Client: What is the target, and where does the binder sit?

Consultant: It is a YCII-related domain-containing protein from Uliginosibacterium sp. The site combines a helical stretch with nearby strands and loops, and the binder is a 65-residue helical miniprotein. Every structure and outcome here is predicted, and none rests on measurement.

Client: These are the starting sequences.

Target: MKYYVIESHFEKPFETFGDIVPQHRAWLQAWYDKGVLLCSGPKSDKTGGMLVGRADDISAMQALIDGDPYHRNGLARYRIQEFDAVKKAAVLEAG

Binder: SIDLDKLTPEQRRAFLAMPKGTRERLLKAFEEAKNNDPERFERHRQIYVRTLLEMFKDGGWDALF

Modelled complex:
């Protein structure tokens, strides 16, 4: 089990996101339902978002990024960092 | 500029309750959204309106996530 931090950067003004917004939110929920996403939300500098996830390998996280309506529509680009969670809170010990 | 007559009564009340500076920024945001893709904006007008009102009401980036 590997852990991932995924940072997004918005490429277009958020005012233009329109109908892509509910699509993105539905996509997030689907990955939460799969147990892949742990938390997500806006960065404090308002340049994009941050997602935290876990999977057996990076291929699941690449599939997540490739399916993101923001990414697919050119509204955001992503950077991904894998890490080993050698210490984690008890709530995460089941994963 | 967005046409205020195309807001629901609840949306219009929420808009008018905002501080003047916030209303001016929101009107500019609607204009930018419309100018970017007028046909898509008109097709999805209520989605654009709800999202932008939410973002400006509480400084809420959360609307995008």
């Amino acid at each position: 089990m590997k852990y991932y931090v995924i940072e997004s950067h918005f490429e277009k003004p958020f005012e233009t996101f329109g109908d892509i917004v509910p699509q993105h939110r539905a996509w997030l929920q689907a990955w939460y339902d799969k147990g892949v996403l742990l938390c997500s939300g806006p960065k404090s500098d308002k340049t994009g978002g941050m997602l935290v996830g876990r999977a057996d390998d990076i291929s699941a996280m690449q599939a997540l990024i490739d399916g993101d309506p923001y990414h697919r529509n050119g509204l955001a680009r992503y950077r991904i960092q894998e890490f080993d969670a050698v210490k984690k809170a008890a709530v995460l010990e089941a994963g | 500029s967005i046409d205020l007559d195309k807001l629901t009564p609840e949306q219009r009340r929420a808009f008018l309750a905002m501080p003047k500076g916030t209303r001016e920024r929101l009107l500019k945001a609607f204009e930018e959204a419309k100018n970017n893709d007028p046909e898509r904006f008109e097709r999805h007008r209520q989605i654009y309106v709800r999202t932008l009102l939410e973002m400006f009401k509480d400084g809420g980036w959360d609307a995008l996530f």

Each candidate changes the working design, the best binder so far. Is the Y48N variant a weaker or stronger partner for the target?

Consultant: Weaker, the predictions suggest. Y48, in the binder's third helix, rests against target G18, and with asparagine no reliable placement emerges. Glycine has no side chain, so it leaves backbone open for a ring to cover, and a small amide probably covers too little.

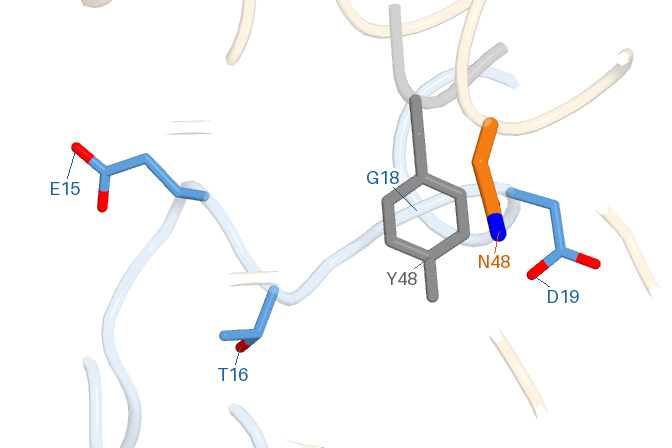
Y48N near target G18, with the old side chain gray, the new one orange and target residues blue. Only one of the repeated predictions is pictured each time, with dashes for its possible hydrogen bonds; some don't hold up in repeat predictions, and the text doesn't count them.

Client: What's the predicted effect of Y48F on binding?

Consultant: Positive. The ring stays on target G18 and also reaches T16, while binder R40 gains hydrogen bonds to the backbone of target T16 and F17. Shedding the hydroxyl may let this region settle closer. Y48F enters the working design.

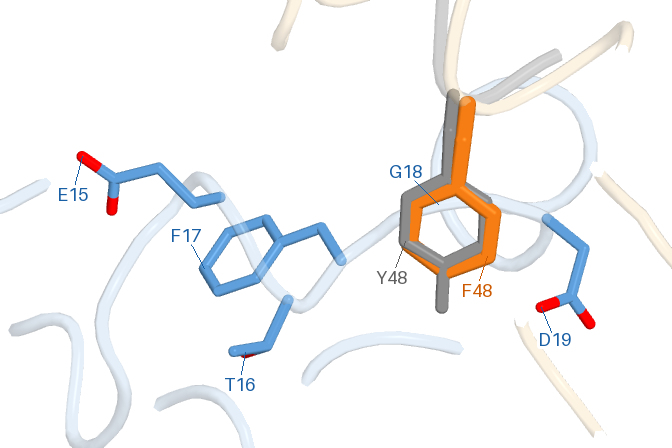
Y48F beside target T16, F17 and G18.

Client: Does A33E weaken the interaction?

Consultant: Yes, sharply, in the prediction. A33, in the second helix, only grazes target E15, and the variant has no dependable pose. Glutamate would bring both bulk and a like charge to that spot.

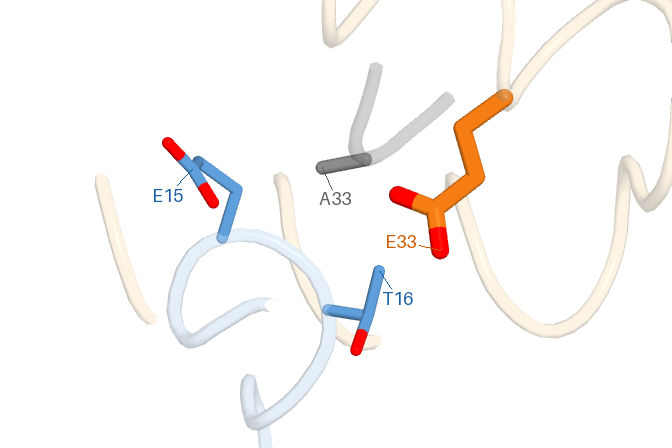
A33E near target E15 and T16, overlaid on the earlier pose.

Client: Is E32Q+L64M neutral as far as binding goes?

Consultant: No, it's predicted to be detrimental. In the second helix, Q32 removes a like charge near target E15 but scarcely touches it. In the fourth, M64 keeps leucine's contacts with target F14 and F17 and its backbone hydrogen bond to Y70, but trades F10 for V21. Losing F10 may outweigh the charge relief, though neither change is tested alone.

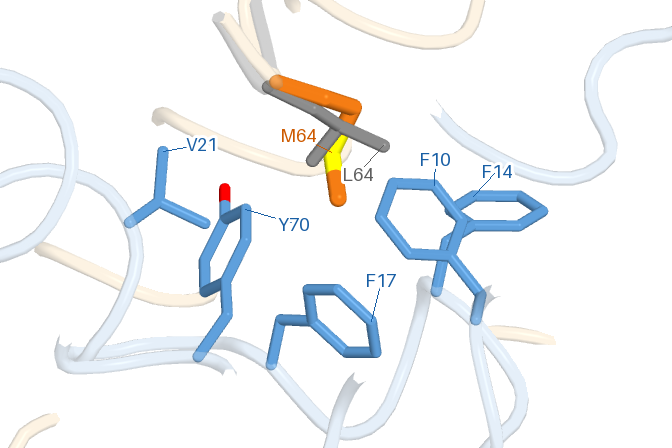
L64M among target F10, F14, F17, V21 and Y70.

Client: Does F48I make a weaker or stronger partner?

Consultant: Much weaker, as modelled. Phenylalanine lies across target T16 and G18, whereas isoleucine yields no trustworthy complex. Being hydrophobic is apparently not enough, and a branched chain may fit poorly where a flat ring sits well.

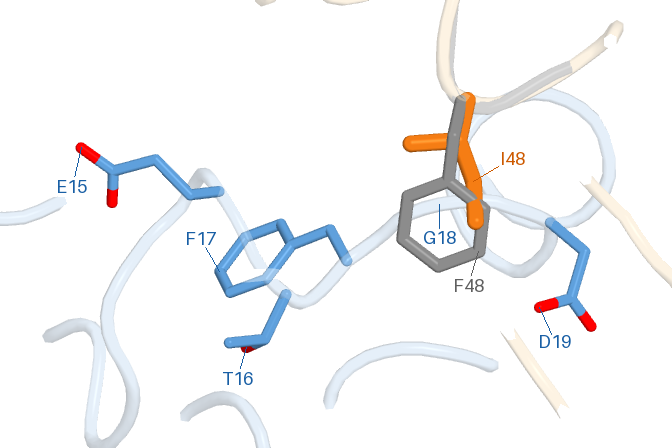
F48I near target T16 and G18, overlaid on the earlier pose.

Client: What should E54T do to binding?

Consultant: Nothing, by the predictions. Neither side chain at this third-helix position holds a consistent contact with the target, so there seems little to lose. E54 stays.

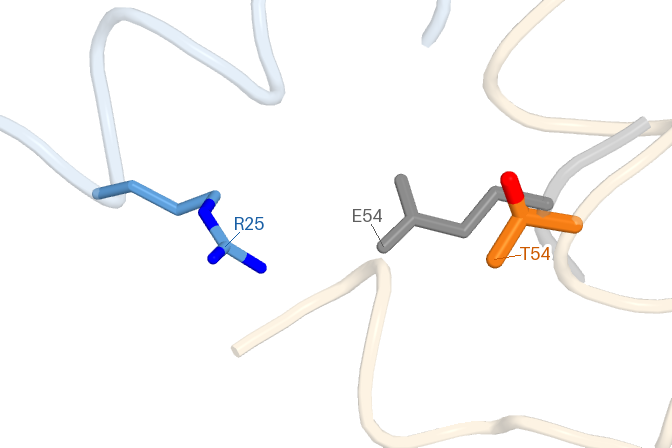
E54T with target R25.

Client: Does W61F weaken the interaction?

Consultant: No, the computed interaction is essentially unaffected. In the fourth helix, phenylalanine keeps tryptophan's contacts with target F10, P42 and K46, and gives up F14. The smaller ring seems sufficient, but without a gain W61 remains.

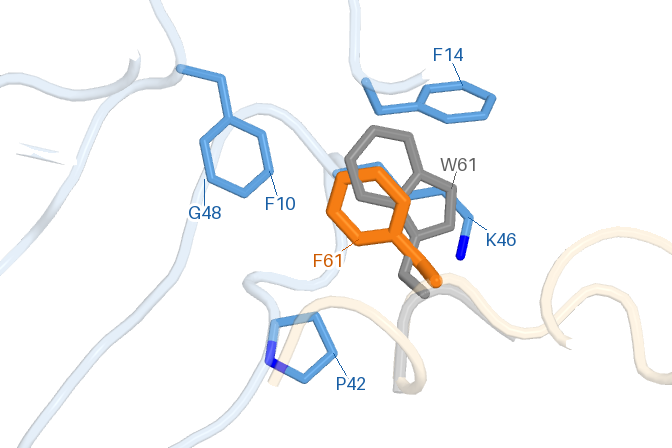
W61F among target F10, F14, P42 and K46.

Client: Is F48R a neutral change?

Consultant: No, it's predicted to be highly detrimental. The ring on target T16 and G18 is gone, and no convincing pose remains. Target E15 and D19 might look inviting to arginine, but nearby acids apparently cannot make up for the aromatic packing.

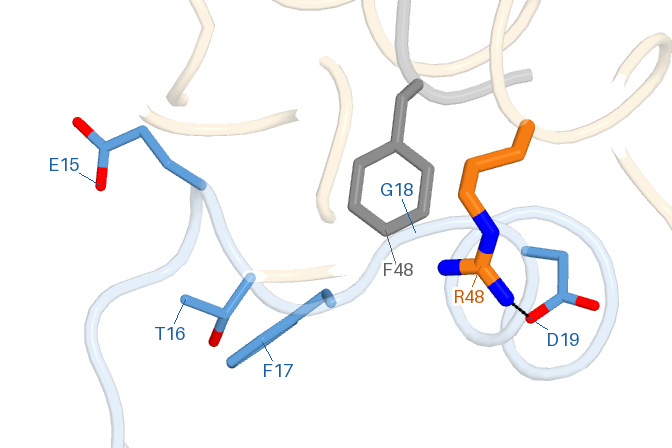
F48R near target E15, T16, G18 and D19.

Client: Is the A33R variant a weaker or stronger partner?

Consultant: Far weaker, the predictions indicate. Alanine's light touch on target E15 gives way to an uncertain placement. Since both charges fare badly here, lack of room is a likelier explanation than charge repulsion alone.

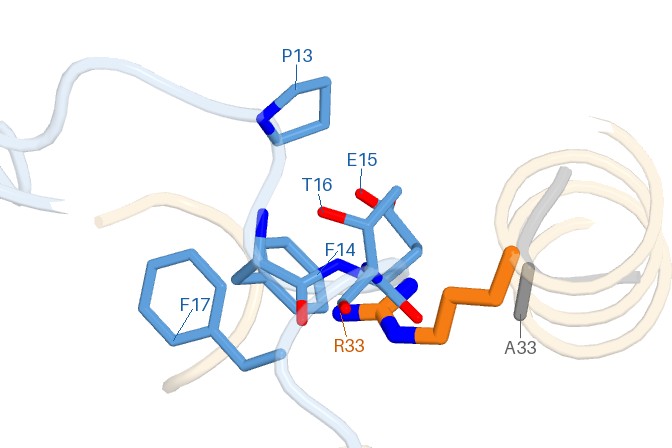
A33R near target E15 and T16, overlaid on the earlier pose.

Client: How would you sum up the effect of I47S?

Consultant: Neutral, as predicted. In the third helix, I47 touches target D19 and P22, while serine keeps only D19. Binder L52 loses target E15 and binder L64 loses target F14, but a new salt bridge from binder E54 to target R25 may compensate. I47 is retained.

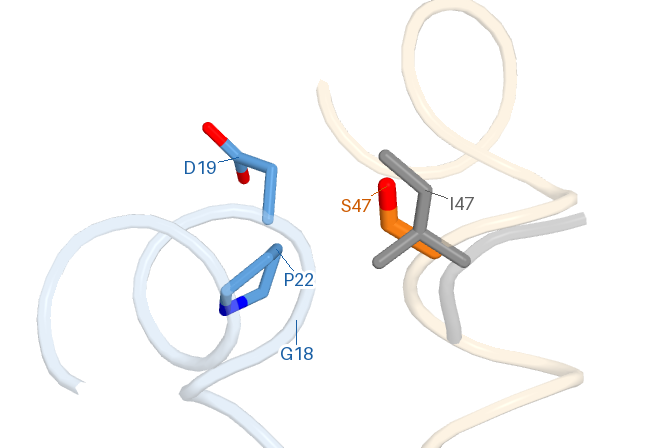
I47S beside target D19 and P22.

Client: Does E32V+F65Y weaken the interaction?

Consultant: No, the modelled interaction tightens. V32 packs against target E15, where glutamate set acid beside acid. At the binder's tip, Y65 keeps target F10, G41, P42 and G49, swaps G48 for L28, and hydrogen bonds to the G49 backbone. Binder E54 also pairs with target R25, while binder L64 loses target F14. Either change could be responsible, and both are carried forward.

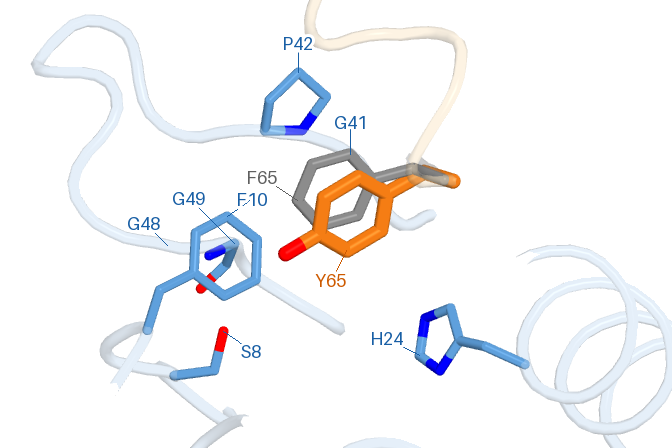
F65Y among target S8, F10, G41, P42 and G49.

Client: Is R50D+T51L neutral for binding?

Consultant: No, it's predicted to be beneficial. Both lie in the third helix, where position 50 has no lasting target contact before or after. L51 meets target V21, as threonine did, and binder A33 now packs against target E15. Leucine plausibly suits a valine neighbour and a helix better, but the credit cannot be divided. Both join the working design.

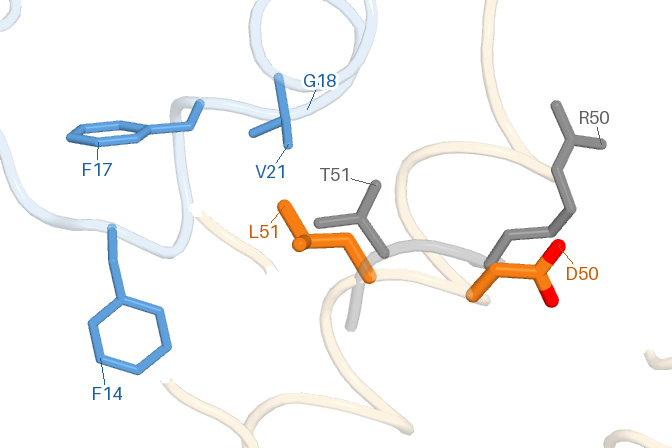
T51L and R50D, with target F17, G18 and V21.

Client: Does A63E+Y65D give a weaker or stronger partner?

Consultant: A much weaker one is predicted, with no credible pose. Previously the backbone of A63, in the fourth helix, hydrogen bonds to target R25, and Y65 lies against target F10, G41, P42 and G49. Aspartate would put a charge on that largely nonpolar patch, although E63 may share the blame.

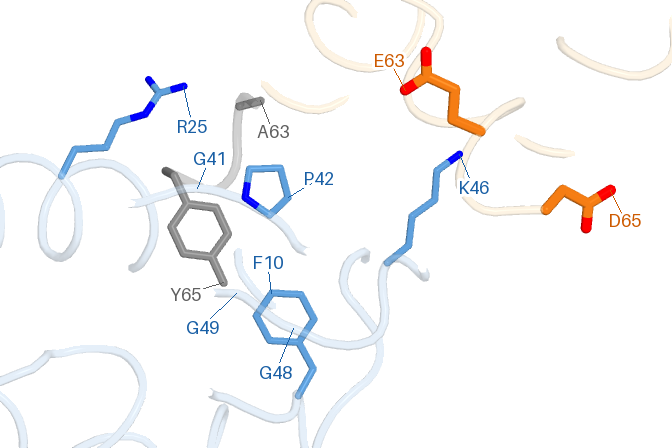
Y65D and A63E near target F10, R25 and P42, overlaid on the earlier pose.

Client: What's the effect of L51M+M55I, in brief?

Consultant: Strongly negative, as computed. M51 keeps target V21 and adds G18, while I55, a turn along the helix, touches target F14 as methionine did. Binder Y65 even gains target H24 and Y70. These contacts don't explain the drop, so a longer contact list is no guarantee of improvement.

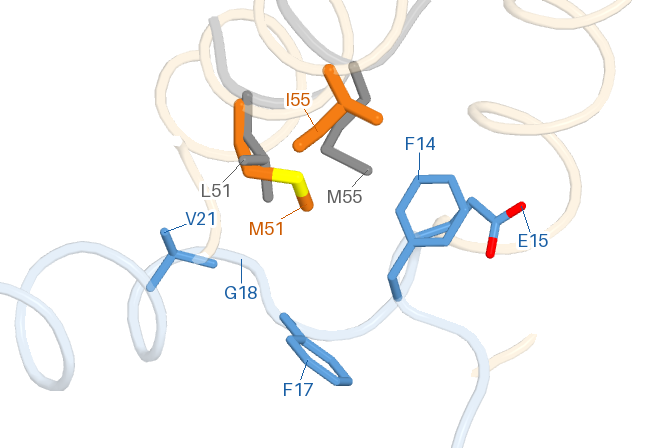
L51M and M55I beside target F14, G18 and V21.

Client: Does A63F+Y65D weaken the interaction?

Consultant: Yes, the predicted interaction weakens greatly. No dependable pose shows what becomes of the hydrogen bond from binder A63 to target R25, or of the patch Y65 covers. Y65D now fares badly with two very different partners, which makes it the main suspect without isolating it.

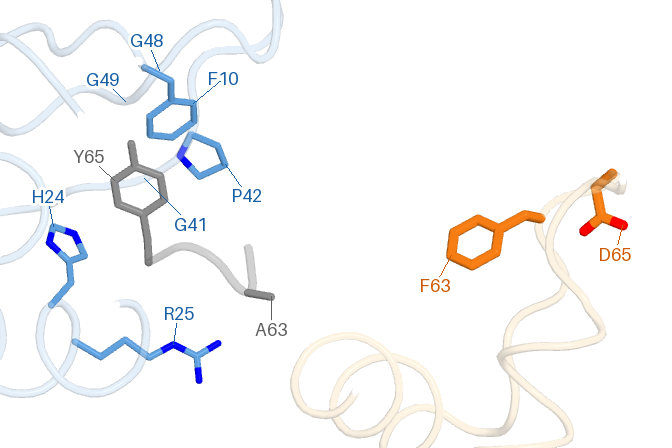
Y65D and A63F near target F10, R25 and P42, overlaid on the earlier pose.

Client: Is A14E neutral as far as binding goes?

Consultant: No, it's beneficial in the prediction. This first-helix position makes no sustained target contact with either side chain. Binder A33 even loses target E15, and binder A63 its hydrogen bond to target R25. The contacts don't account for the gain, which may be indirect. The working design takes on A14E.

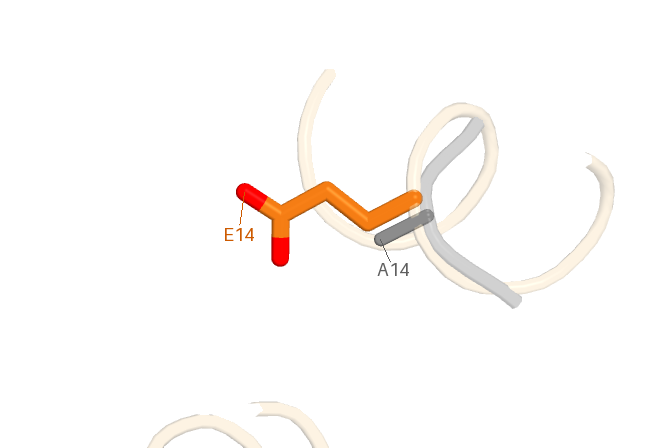
A14E, with no target residue close enough to draw.

Client: Is the I47P+F56N variant a weaker or stronger partner?

Consultant: Far weaker, by the predictions, and it cannot be placed with confidence. I47 touches target D19 and P22, and binder F56 packs against target F14. Proline could disrupt the third helix, while asparagine removes an aromatic contact, and either might be enough.

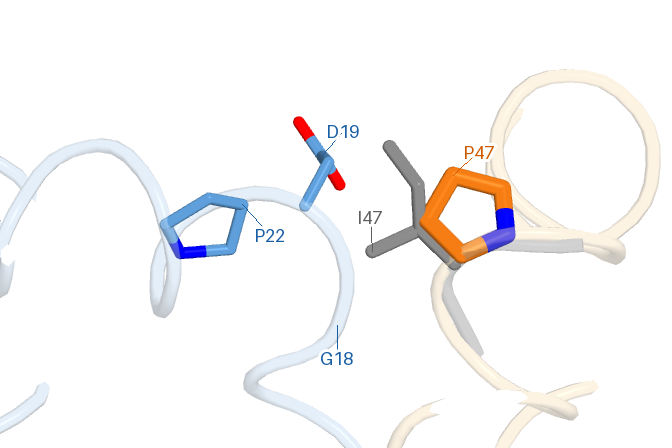
I47P near target D19 and P22, overlaid on the earlier pose.

Client: Which design comes out best overall?

Consultant: The one carrying A14E+E32V+Y48F+R50D+T51L+F65Y. It is predicted to be far better than the start, with a confidently modelled interface.

Final binder: SIDLDKLTPEQRREFLAMPKGTRERLLKAFEVAKNNDPERFERHRQIFVDLLLEMFKDGGWDALY

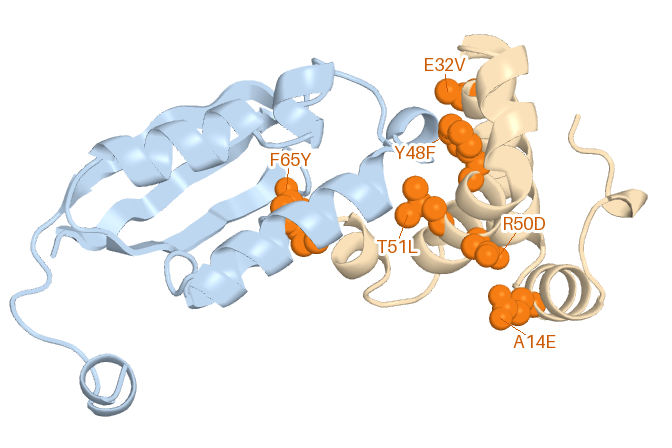
The final complex, with the target pale blue, the binder pale orange and side chains that differ from the start as orange spheres.

Client: What does this target want from a binder?

Consultant: The predictions favor a mostly hydrophobic face with well-placed rings. Binder position 48 does best with phenylalanine over target T16 and G18. Y65 covers target F10, L28, G41 and P42, and in the final model hydrogen bonds to S8 and the G49 backbone. Position 61 accepts tryptophan or phenylalanine against target F10, P42 and K46.

Binder L52, M55 and F56 gather around target F14, while binder L64 meets target F10 and F17. The favored design also has valine at 32 against target E15 and leucine at 51 against target V21, though each arrives with another change. For polar anchoring, binder R40 forms a salt bridge with target D19 and hydrogen bonds to the backbone of T16 and F17. Binder positions 47 and 54 tolerate serine and threonine respectively.

The predictions argue against asparagine, isoleucine or arginine at 48, and against long charged side chains in place of the small A33. Judging only from paired changes, they also discourage aspartate at 65, as well as E32Q+L64M, L51M+M55I and I47P+F56N.